# Mutating a minibinder against apicomplexan ribosomal protein L27

The target was the putative 60S ribosomal protein L27 from Apicomplexa.

Target sequence: MGKLLKPGKVVIILNGRRAGKKAVVINTVETQTRERPYSYCLVAGIEKHPLRVTKNMPKKKIIKRSKVKAFIKYINVNHILPTRYQVANDFDIKSLASDEVLRSKNKKREVKKLGKIFRDKFLEPINKKTGEVSKDISFLHKKLYF

Starting binder, the first baseline: GESEEELLRRFERLARALLRAYRRAESESEEEEYDRLFDEFERVLEKARRRSRALRRRMRRAFRRIVEEIFEEEQ

The two are predicted to dock like this:
């Protein structure tokens, strides 16, 4: 899978109820079966994108509109489209999601934390290396292409 | 300029090339070719978005068919 599905890569989901939504690759799981080479990818994605906020909005309105609903899921690699964008330098990728979180009885709480991580990054999308607005975060922040 | 039908046909050719490149990419140069194709794919989508919502829906449907074609449903 090379760099196309490396941790931090931004992908678009191609089918199912989340078709068209964007996600970040956490890791890949390769199958060991012969000519059925399905591979799965753990992703941390955006279920509900935040609404647009402006400088003139009251703080309460900004807080309400900036909320992000996240999700964590394994997805077949045939059902995702890798993009050129990657956010490995913008997030601690391993902290976004894990297999342990998915299996945890505290999954709902952990997914809410993930949504707050996305929200905070979208409110301040500065690439710490360059000091400029991150193109990769801007892409992830945008609602659906399709 | 380019008609909606011409843009849709170009999108379909590009989508097939992109998905085949995705399946085959192993070397760094092949991954760079994928990224180049994705950039062009993104540009075509933006042109369609600016033209009409109906064209975008047609492109979405075509893309789903092409994904199934390239990856086969029994996989």
């Amino acid at each position: 899978m090379g760099k196309l599905l490396k941790p931090g890569k931004v992908v678009i989901i191609l089918n199912g109820r989340r078709a068209g939504k964007k996600a970040v690759v956490i890791n890949t799981v390769e199958t060991q079966t012969r000519e059925r080479p399905y591979s799965y990818c753990l992703v941390a994605g955006i279920e509900k994108h935040p609404l647009r906020v402006t400088k003139n909005m009251p703080k309460k309105k900004i807080i309400k509109r900036s909320k992000v609903k996240a999700f964590i899921k394994y997805i077949n690699v045939n059902h995702i489209l890798p993009t050129r964008y990657q956010v490995a330098n913008d997030f601690d990728i391993k902290s976004l999601a894990s297999d342990e979180v998915l299996r945890s009885k505290n999954k709902k709480r952990e997914v809410k934390k993930l949504g707050k991580i996305f929200r905070d990054k979208f409110l301040e999308p500065i690439n710490k290396k360059t000091g400029e607005v991150s193109k990769d975060i801007s892409f992830l922040h945008k609602k659906l292409y399709f | 300029g380019e008609s909606e039908e011409e843009l849709l046909r170009r999108f379909e050719r590009l989508a097939r090339a992109l998905l085949r490149a995705y399946r085959r990419a192993e070397s760094e140069s092949e991954e760079e070719e994928y990224d180049r194709l994705f950039d062009e794919f993104e540009r075509v989508l933006e042109k369609a978005r600016r033209r009409s919502r109906a064209l975008r829906r047609r492109m979405r449907r075509a893309f789903r068919r092409i994904v199934e074609e390239i990856f086969e449903e029994e996989q």

Nothing here was measured in an experiment: all structures and binding effects are computational predictions.

## Tyr22Phe + Glu31Leu

Introduced into the baseline, Tyr22Phe + Glu31Leu produced a loss in predicted binding. The binder's Tyr22 and Glu31 had hydrogen-bonded to the target backbone at Val77 and Lys3, respectively. Their nonpolar replacements lost those bonds, and extra packing against the target's Met1, Leu4 and Leu5 apparently did not compensate.

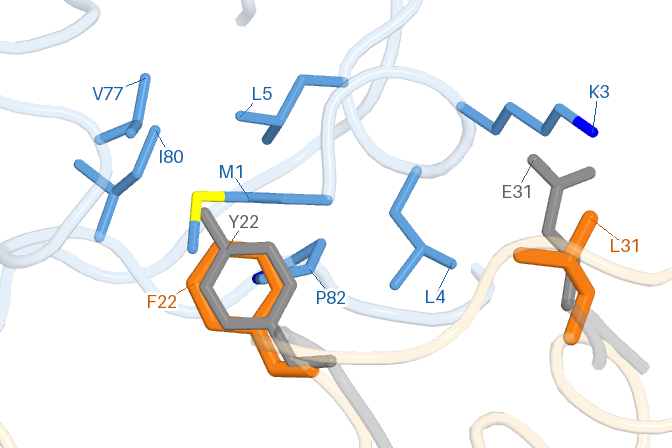
Tyr22Phe + Glu31Leu, with old side chains in gray, new ones in orange and target residues, including Lys3, Leu4 and Val77, in blue. These views use one predicted model apiece and draw its polar contacts as dashes; the description keeps to bonds found in a majority of the models.

## Lys47Glu + Glu74Leu

For this binder, Lys47Glu + Glu74Leu was predicted to be binding-neutral, so the baseline stood. Position 47 made no lasting contact either way, and position 74 only grazed the target's Arg36 and, before mutation, Tyr38.

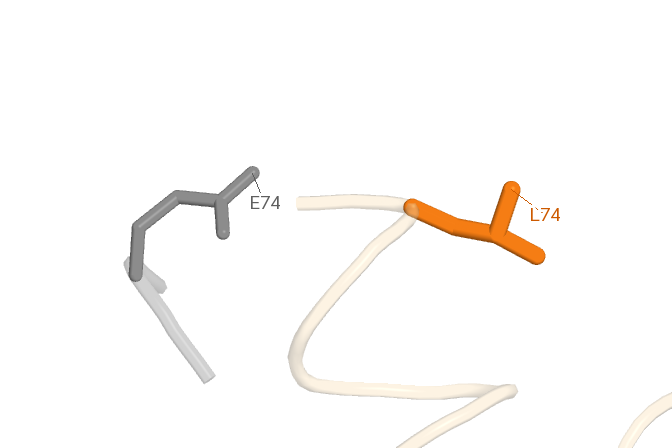
Glu74Leu, with the old binder overlaid on the new pose and no target residue near enough to draw.

## Tyr34Phe

With Tyr34Phe in the binder, predicted binding went down sharply. Phenylalanine still sat against the target's Leu4 and Pro82 and added Leu81, but it had no hydroxyl to bond to the Pro82 backbone. That bond seemed important in this baseline.

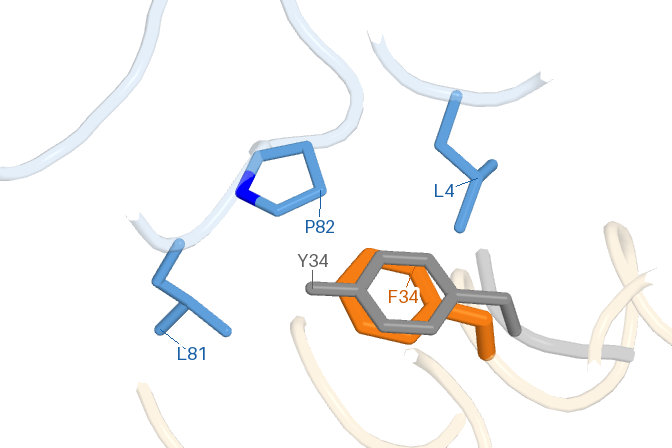
Tyr34Phe beside the target's Leu4, Leu81 and Pro82.

## Glu74Lys

Built from the baseline, the Glu74Lys mutant was modelled as neither stronger nor weaker, and was not kept. Reversing the charge removed only glancing contact with the target's Arg36 and Tyr38, suggesting that this position contributed little.

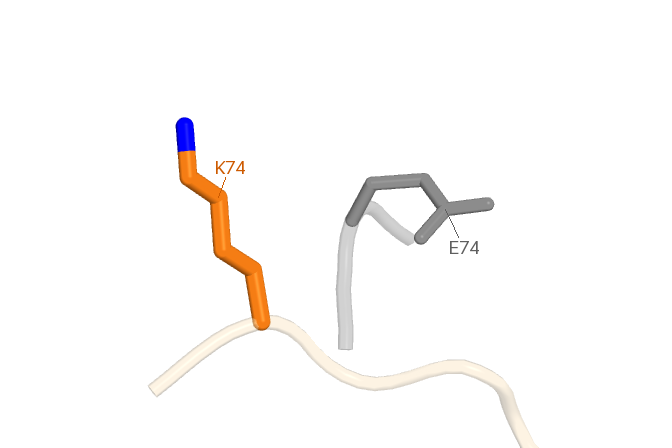
Glu74Lys, with the old binder overlaid on the new pose and no target residue within drawing range.

## Tyr22Phe + Glu31Gln

As for Tyr22Phe + Glu31Gln, this mutant was predicted to bind much more loosely. The bonds to the target backbone at Val77 and Lys3 disappeared again. Although glutamine can hydrogen-bond, the binder's Gln31 merely rested against the target's Leu4, so keeping that position polar did not rescue the pair.

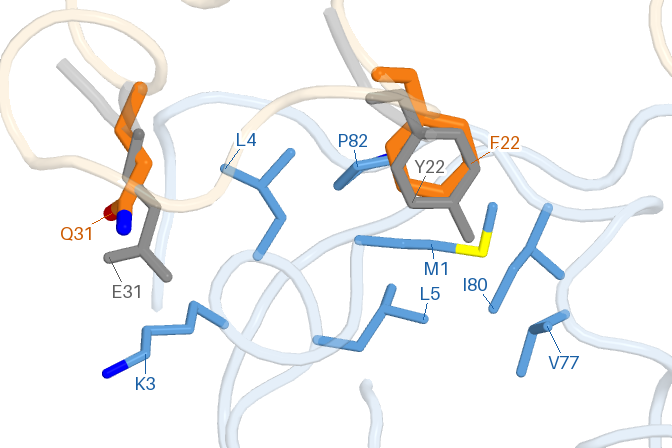
Tyr22Phe + Glu31Gln near the target's Lys3, Leu4, Val77 and Pro82.

## Asp35Tyr + Asp39Gln

Adding Asp35Tyr + Asp39Gln produced no net change in computed binding, and the baseline stayed. Salt bridges to the target's Lys3 and Arg84 were lost, as was a hydrogen bond to its Tyr85. In a seemingly even trade, the binder's Tyr35 lay against the target's Leu4, Thr83 and Arg84 and hydrogen-bonded to its Lys9.

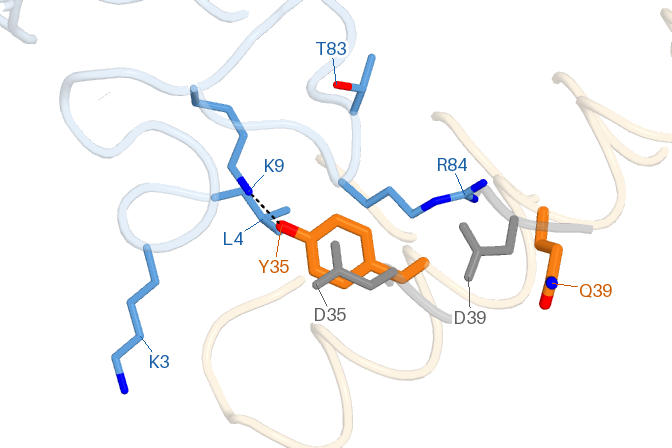
Asp35Tyr + Asp39Gln among the target's Lys3, Lys9 and Arg84.

## Tyr34Met

Tyr34Met hindered predicted binding. Methionine kept contact with the target's Leu4 but gave up both the packing and the backbone bond at its Pro82. The binder's Glu31 and Glu42 also lost hydrogen bonds, so removing the ring may have unsettled more of helix 2.

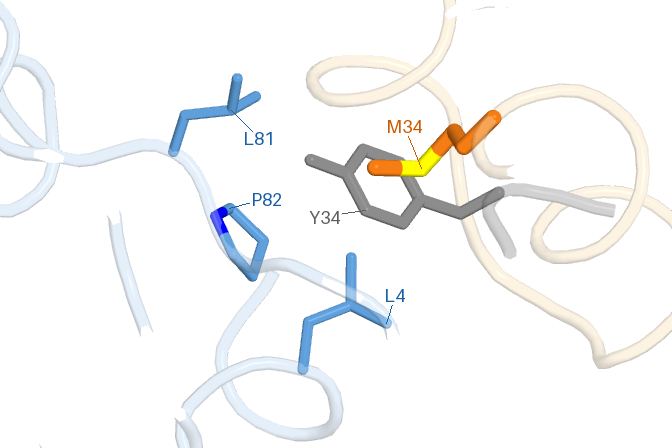
Tyr34Met with the target's Leu4, Leu81 and Pro82.

## Leu18Arg

When Leu18Arg was made, modelled binding fell steeply. Both side chains touched the target's Leu81, but arginine brought a charge to a hydrophobic contact, probably at a cost in lost hydration. The binder's Glu31 also lost its bond to the target's Lys3, and its Phe41 left the target's Phe146.

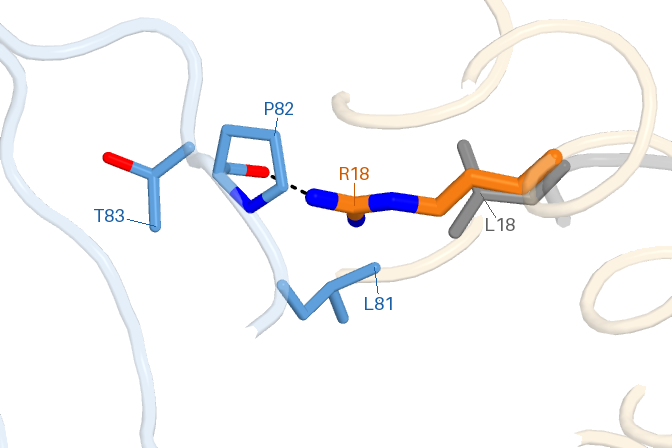
Leu18Arg near the target's Leu81, Pro82 and Thr83.

## Glu31Tyr

The Glu31Tyr mutant was a weaker predicted binder than the baseline. Tyrosine leaned on the target's Lys3 and Leu4 without reproducing glutamate's bond to the Lys3 backbone. In this baseline, that polar link appeared more useful than added bulk.

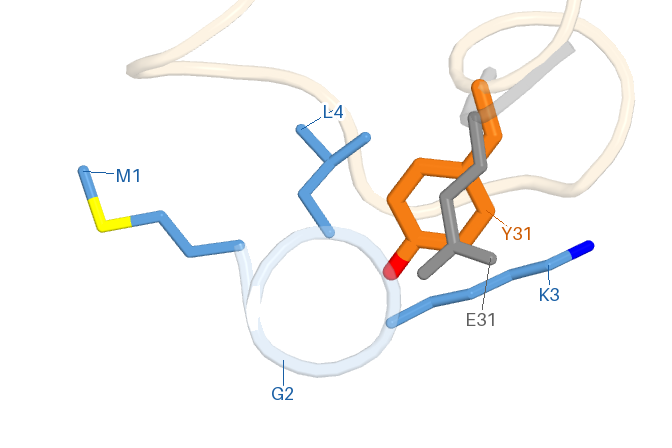
Glu31Tyr beside target residues Met1 through Leu4.

## Asp35Glu + Arg60His

With Asp35Glu + Arg60His, the binder was expected to hold the target more loosely. The longer acid moved its salt bridge from the target's Lys3 to Lys9. The binder's position 60 stayed against the target's Phe146, while its Phe41 lost that contact. Either mutation could have been responsible.

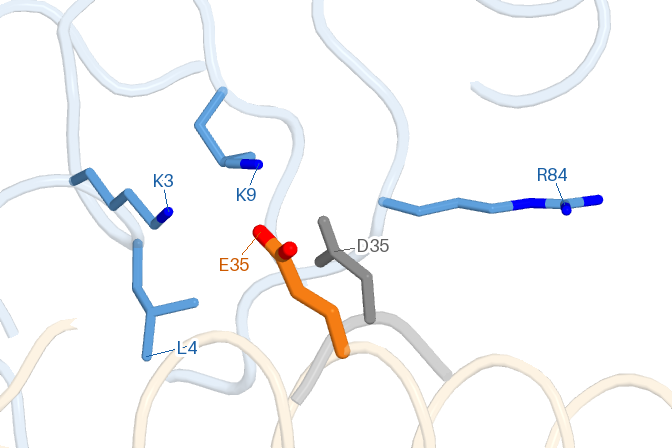
Asp35Glu with the target's Lys3, Lys9 and Arg84.

## Phe71Gln

Introducing Phe71Gln produced a gain in predicted binding, and this mutant became the baseline. The phenylalanine on helix 3 had simply rested on the target's Asn78. Glutamine hydrogen-bonded to that residue's backbone and to the target's Asn15. An amide, which both donates and accepts hydrogen bonds, likely suited this polar patch better.

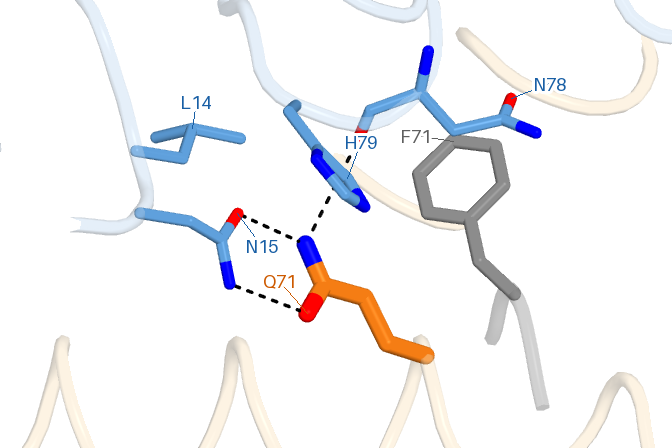
Phe71Gln among the target's Leu14, Asn15, Asn78 and His79.

## Tyr22Phe + Tyr34Phe

For the new baseline, Tyr22Phe + Tyr34Phe hindered modelled binding. Both rings stayed against the target's Leu4 and Pro82, but their bonds to its backbone at Val77 and Pro82 vanished. The binder's Glu31 also lost its bonds to the target's Gly2 and Lys3. Broader packing apparently could not replace these polar links.

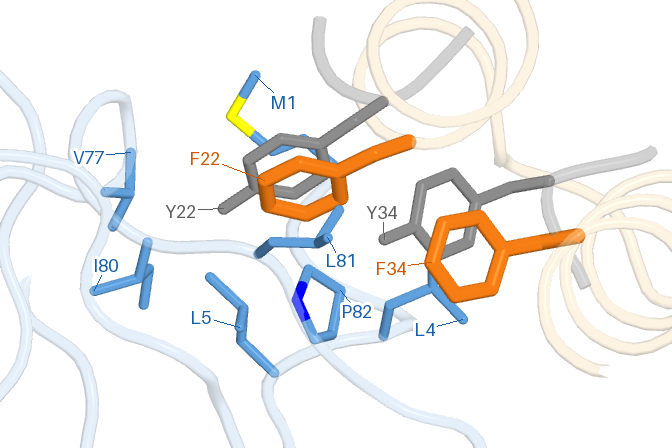
Tyr22Phe + Tyr34Phe near the target's Leu4, Val77 and Pro82.

## Glu26Ala + Asp35Tyr

With Glu26Ala + Asp35Tyr, predicted binding stayed put, and so did the baseline. The binder's Glu26, in a loop, had only brushed the target's Met1 and had little to lose. Position 35 exchanged salt bridges with the target's Lys3 and Arg84 for contact with its Leu4 and hydrogen bonds to its Lys9 and Arg84.

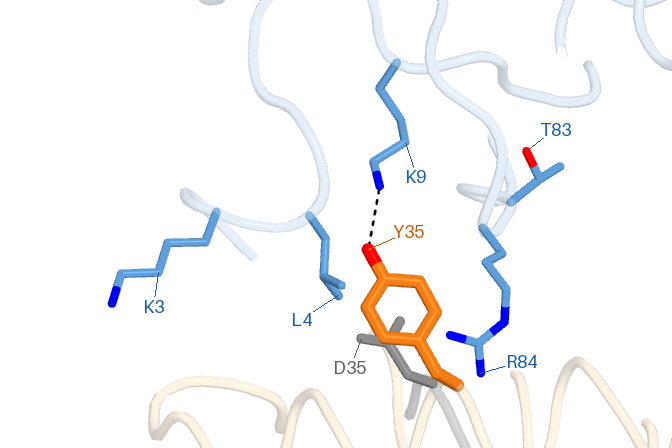
Asp35Tyr with the target's Lys3, Leu4, Lys9 and Arg84.

## Tyr22Phe + Arg23Leu

Built from the baseline, Tyr22Phe + Arg23Leu was computed to be the weaker binder. The new leucine settled on the target's Met1, which arginine had only skimmed, and the phenylalanine reached its Leu5. Lost bonds to the target backbone at Val77, Gly2 and Lys3 may have outweighed those gains.

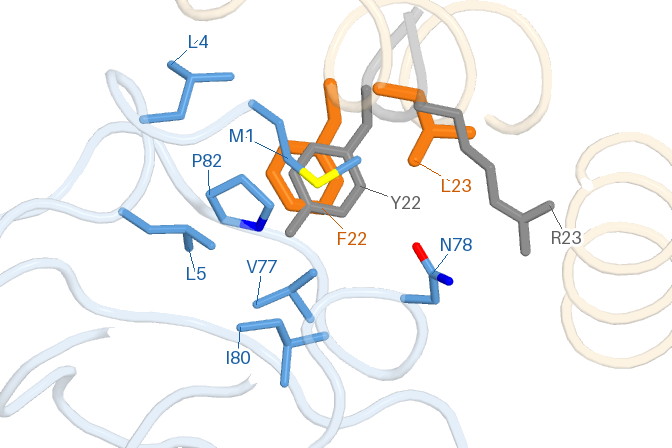
Tyr22Phe + Arg23Leu near the target's Met1, Leu5 and Val77.

## Asp35Tyr

On its own, Asp35Tyr gave a mutant predicted to bind just like the baseline, which was retained. Tyrosine again lay against the target's Leu4 and Arg84 and bonded to its Lys9, apparently balancing the lost salt bridges.

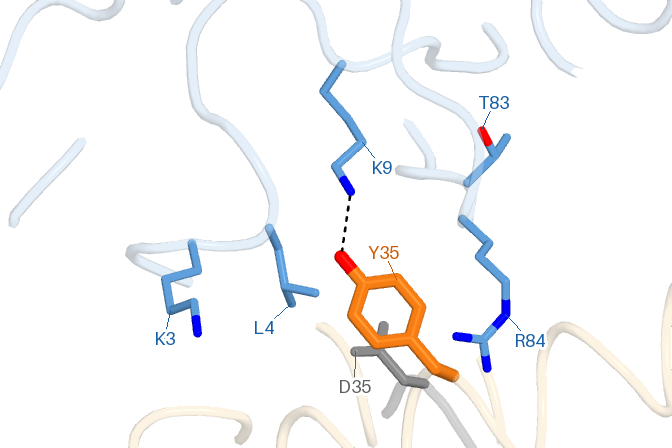
Asp35Tyr beside the target's Leu4, Lys9 and Arg84.

## Tyr22His + Tyr34Met

In the baseline, Tyr22His + Tyr34Met produced a large loss in predicted binding. The shorter histidine bonded to the target backbone at Ile80 instead of Val77 and left the target's Met1 and Leu4. Methionine hardly reached the target at all, so both tyrosines' hold on its Leu4 was gone.

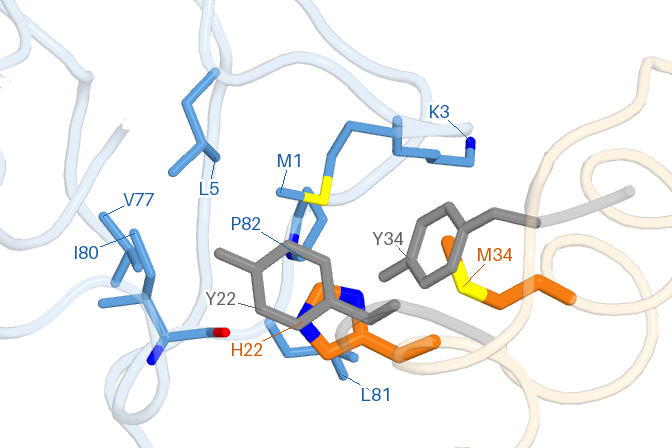
Tyr22His + Tyr34Met near the target's Val77, Ile80 and Pro82.

## Ala15Leu + Asp35Tyr

Ala15Leu + Asp35Tyr helped predicted binding, and both mutations joined Phe71Gln in the baseline. Tyrosine made its familiar trade of salt bridges for contacts with the target's Leu4, Lys9 and Arg84. The binder's Leu19, Phe38 and Arg56 gained contact with the target's Leu14, Tyr85 and Tyr145, respectively.

Because Asp35Tyr alone had been neutral, the gain pointed to Ala15Leu, by itself or together with the tyrosine. Direct contacts did not explain it, as position 15 had no stable target contact before or after. Leucine may have adjusted how the binder's helices packed together.

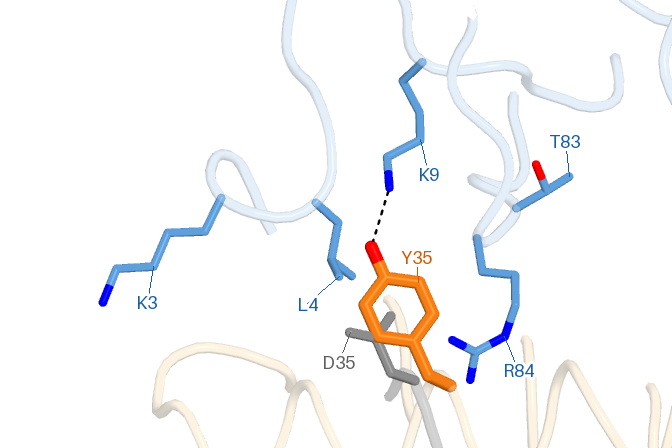
Asp35Tyr among the target's Leu4, Lys9, Thr83 and Arg84.

## Tyr22His + Arg56Leu

When Tyr22His + Arg56Leu was made, computed binding dropped sharply. Histidine again bonded to the target's Ile80 instead of Val77 and lost its Met1 and Leu4. Leucine kept arginine's contact with the target's Tyr145 but not with Phe146. The earlier histidine mutant cast suspicion on position 22, though neither pair isolated it.

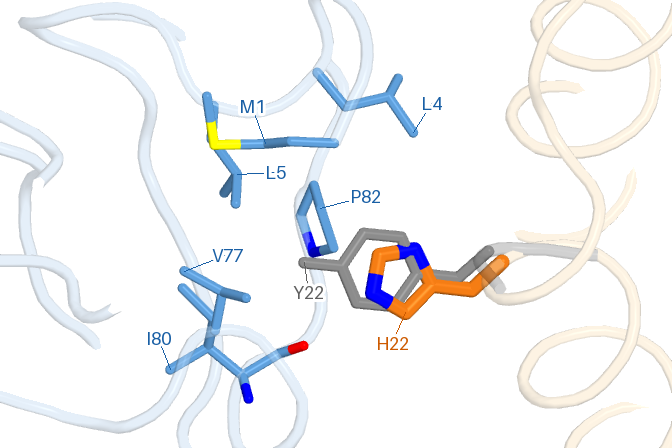
Tyr22His with the target's Met1, Leu4, Val77 and Ile80.

## Tyr34Phe

Rebuilt from the updated baseline, the Tyr34Phe mutant was predicted to be neither stronger nor weaker, and was not adopted. The ring stayed against the target's Leu4, Leu81 and Pro82 and lost its bond to the Pro82 backbone. The same mutation had been very costly in the starting binder. The local contacts did not explain the difference, but the intervening mutations may have made the interface less dependent on that bond.

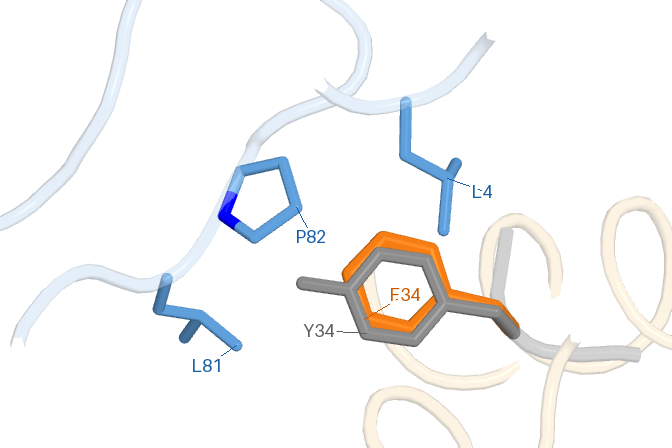
Tyr34Phe beside the target's Leu4, Leu81 and Pro82.

## The resulting design

The best design carried Ala15Leu + Asp35Tyr + Phe71Gln and was predicted to bind far better than the starting binder.

Final sequence: GESEEELLRRFERLLRALLRAYRRAESESEEEEYYRLFDEFERVLEKARRRSRALRRRMRRAFRRIVEEIQEEEQ

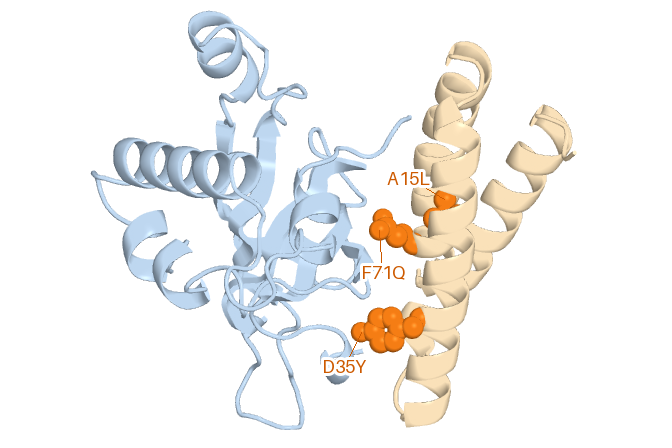
The whole final complex, with the target in pale blue, the binder in pale orange and the mutated side chains as orange spheres.

## What this target wants from a binder

The predictions favored aromatic rings at binder positions 22 and 34, set against the target's Leu4 and Pro82. Tyrosine looked safest at both, since it also bonded to the target backbone. Every mutant lacking the binder's Tyr22 fared worse, though each carried a second mutation. At position 34, phenylalanine was tolerated only in the final baseline.

They also favored leucine at binder position 18 against the target's Leu81, glutamate at 31 beside its Lys3, and glutamine at 71 for hydrogen bonds to its Asn15 and Asn78. Leucine at 15 with tyrosine at 35 added a further predicted gain. The binder's Phe38, Phe63 and Val67, never mutated, covered more of the target around Tyr85, Phe146 and Leu14, while the changes tried at binder positions 47 and 74 made little difference.

The predictions argued against placing arginine on the target's Leu81, replacing the binder's Tyr22 or Tyr34 with histidine or methionine, respectively, and giving up hydrogen bonds to the target backbone merely for more hydrophobic contact.